The target was a DUF2283 domain-containing protein from Bacillaceae.

Target sequence: MRSLITFDMEAELGYIYVLPPSRKSKIESTDELEVNEDIMLDIDSEDRIVGMELFGDTAHALANFAGAKKIYSKSLNKDNNSLIYSFRLSDKEINKTYNAFGISFCFNDDKFQEFVGFDIIDISKYDEKLLDKMTKK

Starting antibody Fv, numbered sequentially along each chain: VH: QVQLVQSGAEVKKPGASVKVSCKAFGYIFTRHPIHWVRQAPGQGLEWVGWIIPKYGKTNYAQKFQGRVTMTRDTSISTAYMELSRLRSDDTAVYYCARLLAFYSGFDIWGQGTMVTVSS VL: DIQMTQSPSSVSASVGDRVTIACRASESILWFLNWYQQRPGKAPQLLIYAAIVLNSGVPSRFSGSGSGTDFTLTINSLQPEDFATYYCQQSYKSPPTFGGGTKLEIK

Co-folded model of the target and the binder:
Amino acid sequence: MRSLITFDMEAELGYIYVLPPSRKSKIESTDELEVNEDIMLDIDSEDRIVGMELFGDTAHALANFAGAKKIYSKSLNKDNNSLIYSFRLSDKEINKTYNAFGISFCFNDDKFQEFVGFDIIDISKYDEKLLDKMTKK
Amino acid sequence: QVQLVQSGAEVKKPGASVKVSCKAFGYIFTRHPIHWVRQAPGQGLEWVGWIIPKYGKTNYAQKFQGRVTMTRDTSISTAYMELSRLRSDDTAVYYCARLLAFYSGFDIWGQGTMVTVSS
Amino acid sequence: DIQMTQSPSSVSASVGDRVTIACRASESILWFLNWYQQRPGKAPQLLIYAAIVLNSGVPSRFSGSGSGTDFTLTINSLQPEDFATYYCQQSYKSPPTFGGGTKLEIK
């Protein structure tokens, strides 16, 4: 199985594949996350985030995850019994979130500067079978 | 239409410098890295370096470290590459290229700028 | 630096043929491999990124495969416009590096 996270120390750039590349899915656009310019979203024709480009200090947290093949933790939202797939860069508390494209971006601070990870909350938009393959036990 | 337009061909003597421009059209210049790649006559492609237009951060191939400077002017959506202390083996076509998304390849290339270094 | 080795350096083929071009990385680049086509006197054009994804506007007769260190570009049913030089390039680690190229010539 392919690694989903890279970090280039010289460039201070990191990448997270939210979904593995597919012959059926192409990057159609890239755009900054509205609340944090150091997070770029690679978006396909179905408005899915297929990858995230991290810059600067935000990218440095990926150094410990470079080469990882299983990045998600699976949990149940107790309020509605829906599945959540979560990636975390740190164990810091979540103070604030920003939702885009069926993903909740999690931050430790009020100004969206301390990125701690994300939750895939609209799993029907993202292929659950693929997410399960990338999930830790 | 998305495109990169480069400055015209240059003829230089050894020891001189050259500055090539690369103007972006049809997309938000600050959202994509610009890479510079050269090709000597009859040869393959050689990476020179990149610039991140938003931050001005650069990274140069070790071969060119100390001789190349990459800059940009975001007000006119233009990237520049300056190569100093030219020698005859710097004769090449110099391309600028846009990185579509990080780690997804160079989807738009400038037309190339021929730099000839001869005495 | 990651070295990219292409083979063959040149190939002669006829319109309608199936051609494969190999690219090997000196270390694993996962699937961070791109393919470019360069016609004489022109800038390179992106064909394939992420080893397998066709760039917009690229005909379906082109396909990519492989991961890790070994990659292949396949052209099914060659057309006259496909006679060009092809380059692989890794985008896994700085500096980006290119293969030496494969010149595809008409037989």

All structures and binding changes described here were computed predictions, not laboratory measurements.

The first variant carried heavy-chain Arg31→Tyr, in CDR-H1, where the arginine had formed a salt bridge with target Asp31. The predicted result was a large improvement in binding over the starting design, making this the current lead. The tyrosine lay against target Asp31, Glu32 and Met40, and heavy-chain Phe102 gained contact with target Phe55. Although this patch is acidic, a broad ring covering several residues apparently suited it better than a single charge pair.

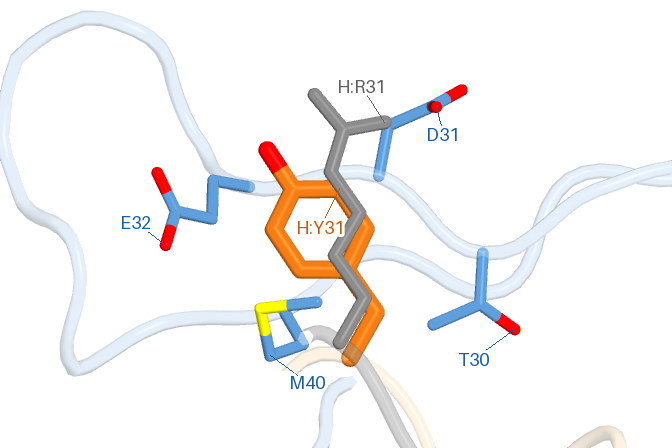
Heavy-chain Arg31→Tyr beside target Thr30, Asp31, Glu32 and Met40, with the old side chain gray, the new one orange and target residues blue. Here and below, any dashes link polar atoms that lie close in one sampled model; the text follows the consensus of the predictions, so the two can differ.

Light-chain Leu30→Glu changed a CDR-L1 residue that had only grazed target Ser3. This variant's predicted affinity increased, and it became the current lead. The glutamate hydrogen-bonded to both the backbone and the side chain of target Ser3, which probably explains the gain, since a leucine side chain can make neither bond.

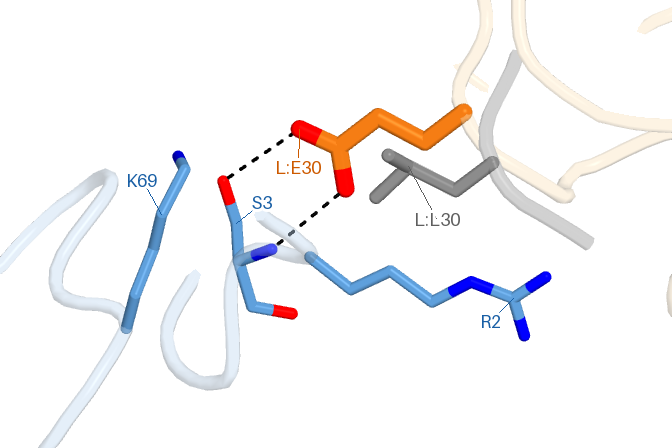
Light-chain Leu30→Glu with target Arg2, Ser3 and Lys69.

In the same loop, light-chain Phe32→Asp removed a ring that had rested on target Tyr17. The modelled complex appeared more stable than the current lead, so this replacement joined the previous two. The aspartate formed a salt bridge with target Arg2. Light-chain Trp31 lost its packing against target Tyr17 and Pro21, while heavy-chain Trp50 gained target Leu13 and heavy-chain Ala101 gained target Ile27 and Asp42. The charge pair and added heavy-chain packing seemingly outweighed the lost aromatic contacts.

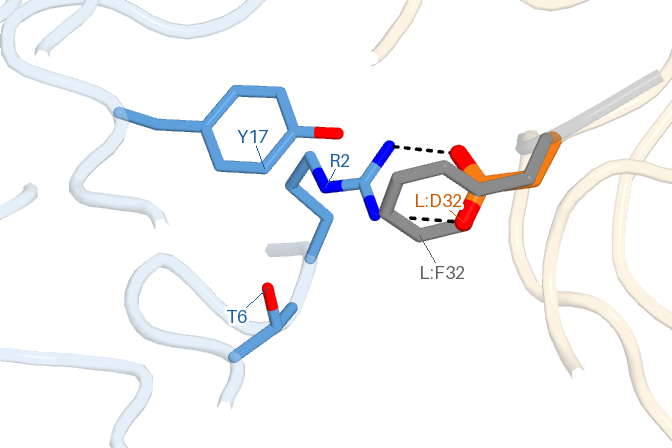
Light-chain Phe32→Asp with target Arg2, Thr6 and Tyr17.

Heavy-chain Tyr55→Thr altered a CDR-H2 residue that had hydrogen-bonded to target Asp38 and leaned on target Phe55. Judged against the current lead, it was predicted to diminish binding and was set aside. Threonine lost the hydrogen bond and only brushed target Phe55, which also lost its contact with heavy-chain Ile52. Despite keeping a hydroxyl, threonine was probably too short to do the tyrosine's work, and new contacts elsewhere did not appear to compensate.

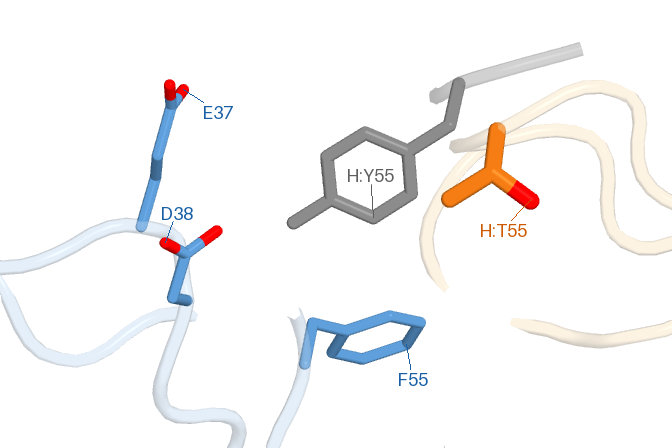
Heavy-chain Tyr55→Thr with target Glu37, Asp38 and Phe55.

Light-chain Asp32→Glu added one methylene to the side chain paired with target Arg2. The computed effect on binding was a reduction relative to the current lead, so aspartate stayed. Glutamate made no salt bridge and only skimmed target Thr6 and Tyr17, although light-chain Trp31 regained its hold on target Tyr17 and Pro21. This suggests that the charge here was useful only when side-chain length positioned it to meet the arginine.

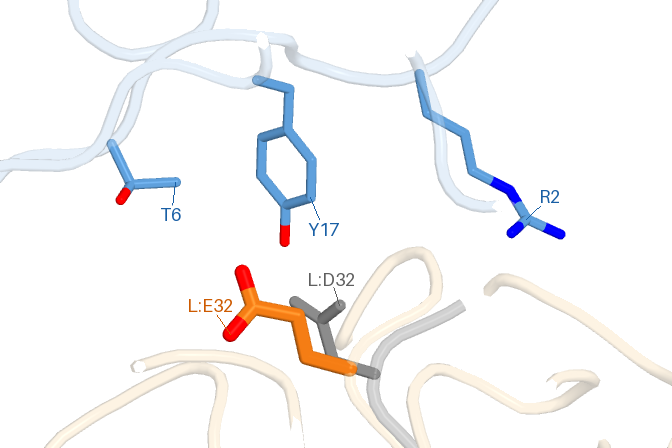
Light-chain Asp32→Glu with target Arg2, Thr6 and Tyr17.

Heavy-chain His32→Phe replaced a CDR-H1 histidine in marginal contact with target Thr30. It was predicted to be strongly affinity-reducing, and the current lead stood. Phenylalanine sat more fully against target Thr30, but heavy-chain Ala101 came away from target Ile27 and Asp42, and heavy-chain Trp50 from target Leu13. The larger, nonpolar ring may have bought one local contact by disturbing how neighbouring loops sat.

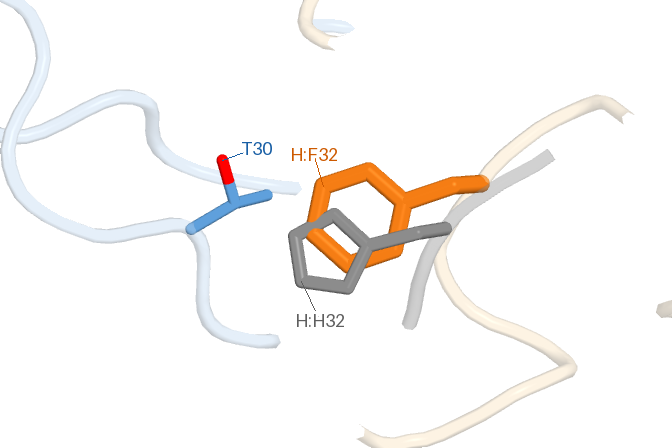
Heavy-chain His32→Phe with target Thr30.

Light-chain Ala50→Ile enlarged a CDR-L2 residue that had nestled against target Pro21. The prediction was impaired binding compared with the current lead, and alanine was retained. Isoleucine met the same proline and found no new partner, while heavy-chain Ala101 lost target Ile27. The branched bulk probably shifted the fit at a spot that a methyl group already served.

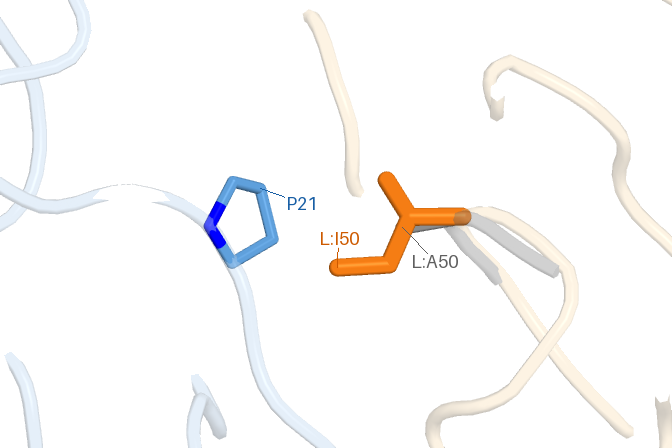
Light-chain Ala50→Ile with target Pro21.

Next door, light-chain Tyr49→Asp changed a framework residue that had hydrogen-bonded to the backbone of target Ile27. The variant's expected affinity fell below that of the current lead, and it was dropped. Aspartate made no consistent contact with the target, and heavy-chain Tyr103 lost its packing against target Tyr17. The short side chain presumably could not span the gap that tyrosine had bridged.

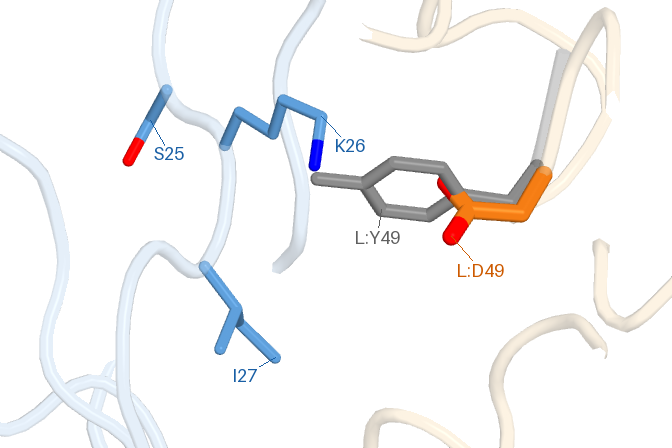
Light-chain Tyr49→Asp with target Ser25, Lys26 and Ile27.

Heavy-chain Ser104→Ile involved a CDR-H3 serine that had scarcely reached target Ile27. Carrying it, the modelled complex appeared less stable than the current lead, so serine remained. Isoleucine engaged target Ile27 no more closely. Light-chain Tyr49 gained target Lys26, but heavy-chain Trp50, Ile52 and Ala101 lost target Leu13, Phe55 and Ile27, respectively. The added bulk may have unsettled the heavy-chain loops without finding a pocket.

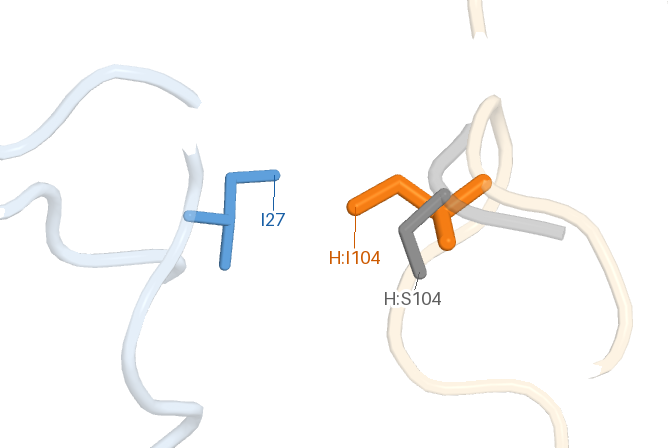
Heavy-chain Ser104→Ile with target Ile27.

Light-chain Trp31→Glu exchanged a CDR-L1 ring that had lain along target Arg2 for an acid. It conferred essentially no change in predicted binding, and the current lead kept its tryptophan. Glutamate made only glancing contact with the arginine and no salt bridge. The ring therefore seemed dispensable, and placing opposite charges near each other was not enough to pair them.

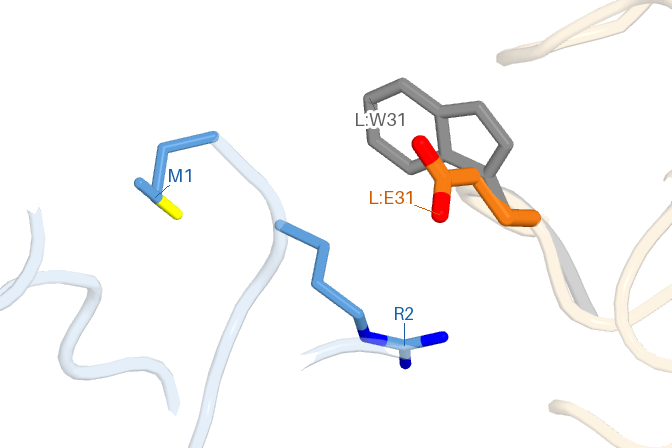
Light-chain Trp31→Glu with target Met1 and Arg2.

Heavy-chain Tyr31→Asn revisited the ring covering target Asp31, Glu32 and Met40. Against the current lead, the computed effect was a reduction in binding, and tyrosine stayed. Asparagine kept target Met40 and hydrogen-bonded to the backbone of target Thr30, but no longer covered the two acidic residues. Polar contacts also appeared elsewhere, including a salt bridge from light-chain Glu30 to target Arg2, yet the ring's broad packing was apparently worth more.

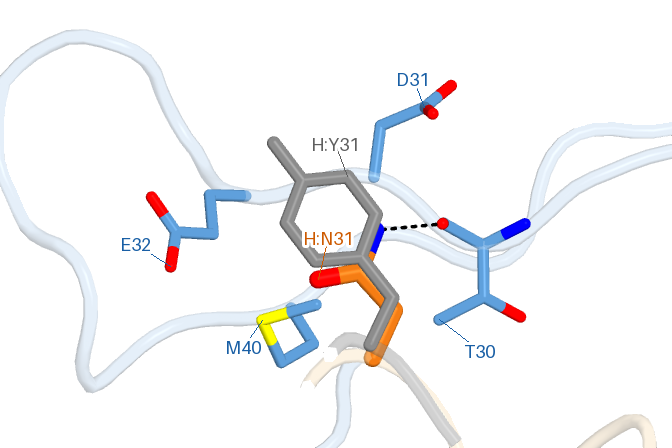
Heavy-chain Tyr31→Asn with target Thr30, Asp31, Glu32 and Met40.

Heavy-chain Leu100→Ser altered a CDR-H3 residue whose side chain had pressed on target Ile27 and whose backbone had hydrogen-bonded to target Thr30. It was predicted to be affinity-reducing, leaving the current lead unchanged. The backbone bond survived, but the side-chain packing vanished, and other heavy-chain contacts with target Leu13 and Phe55 were lost. New polar links to target Asp42 and Arg2 seemed a poor exchange for this hydrophobic contact.

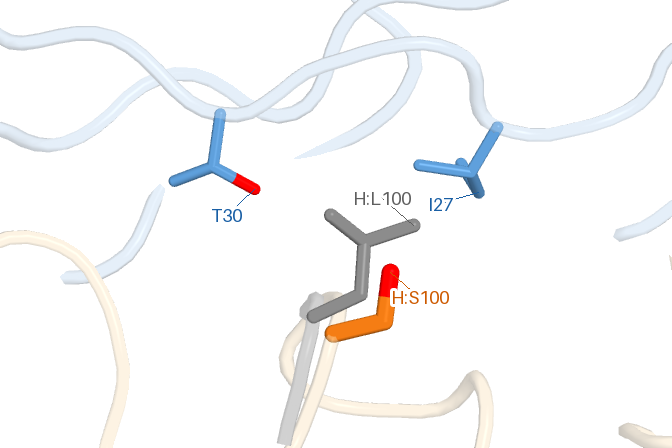
Heavy-chain Leu100→Ser with target Ile27 and Thr30.

Heavy-chain Tyr31→Ser put a small polar residue where the ring had spanned target Asp31, Glu32 and Met40. The prediction was a large impairment of binding relative to the current lead, and the variant was discarded. Serine hardly reached target Glu32 and Met40, and heavy-chain Phe102 lost target Leu13 and Phe55. Taken with arginine and asparagine, this suggested that the position rewarded a broad, flat surface that a hydroxyl alone could not replace.

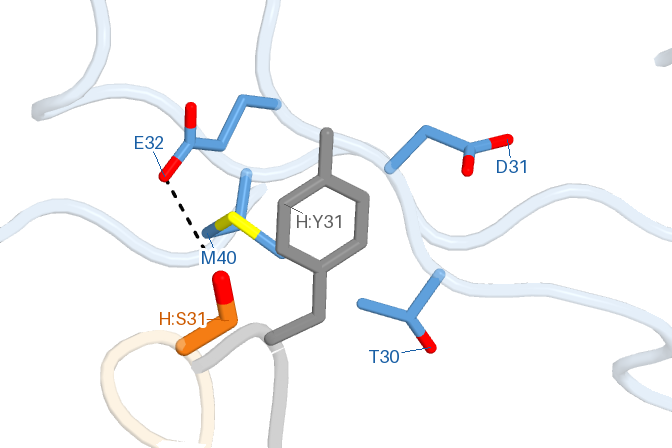
Heavy-chain Tyr31→Ser with target Thr30, Asp31, Glu32 and Met40.

Heavy-chain Ser104→Leu returned to the serine at the edge of target Ile27. Predicted affinity decreased from that of the current lead, and serine was again retained. Leucine merely brushed target Tyr17 and Ile27. Light-chain Val53 gained target Pro21 and Ser22, but heavy-chain Trp50, Ile52 and Leu100 lost target Leu13, Phe55 and Ile27, respectively. The resemblance to isoleucine pointed to hydrophobic bulk, whatever its branching, as the likely problem.

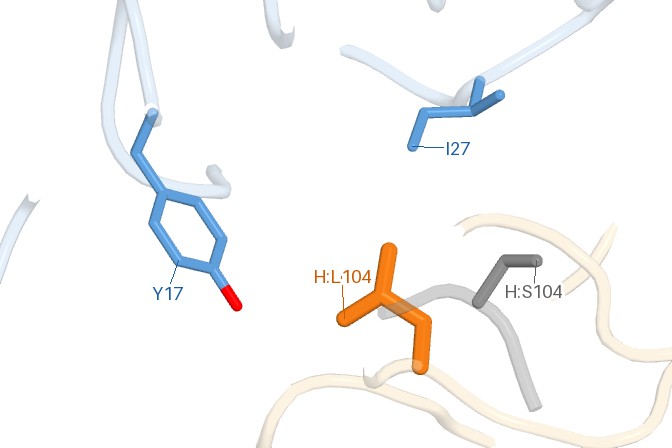
Heavy-chain Ser104→Leu with target Tyr17 and Ile27.

The best design overall was heavy-chain Arg31→Tyr + light-chain Leu30→Glu + light-chain Phe32→Asp. It was predicted to bind far better than the starting design, with a confidently modelled interface.

Final sequence: VH: QVQLVQSGAEVKKPGASVKVSCKAFGYIFTYHPIHWVRQAPGQGLEWVGWIIPKYGKTNYAQKFQGRVTMTRDTSISTAYMELSRLRSDDTAVYYCARLLAFYSGFDIWGQGTMVTVSS VL: DIQMTQSPSSVSASVGDRVTIACRASESIEWDLNWYQQRPGKAPQLLIYAAIVLNSGVPSRFSGSGSGTDFTLTINSLQPEDFATYYCQQSYKSPPTFGGGTKLEIK

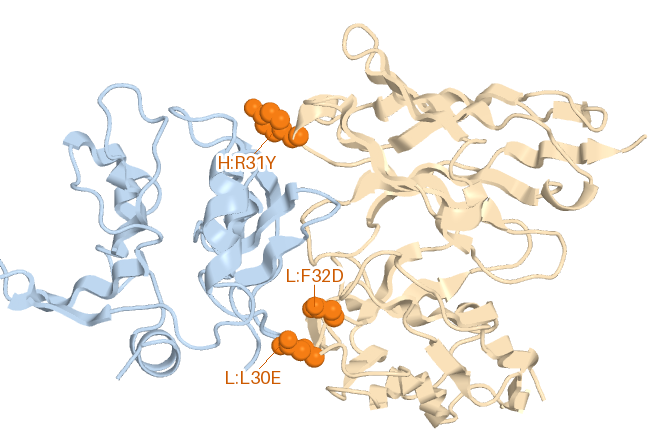
The whole final complex, with the target pale blue, the binder pale orange and the side chains that differ from the start as orange spheres.

On the heavy chain, the predictions favored broad packing: aromatic Tyr31 across target Asp31, Glu32 and Met40, a long, hydrogen-bonding Tyr55 reaching target Asp38 and Phe55, and hydrophobic Leu100 against target Ile27. Heavy-chain Trp50, Ile52, Phe102 and Tyr103 together covered target Leu13, Tyr15, Tyr17 and Phe55, while heavy-chain Lys54 and Lys57 paired with target Glu32 and Glu12, although none of these positions was varied.

On the light chain, they favored well-placed polar groups: Glu30 bonding to target Ser3, the short acid Asp32 pairing with target Arg2, and Tyr49 reaching the backbone of target Ile27. Light-chain position 31 accepted either tryptophan or glutamate.

The predictions disfavored shortening the side chains at heavy-chain positions 31, 55 and 100 or light-chain position 49, lengthening light-chain Asp32, and adding hydrophobic bulk at heavy-chain His32, heavy-chain Ser104 or light-chain Ala50, where larger residues came with lost packing elsewhere in the interface.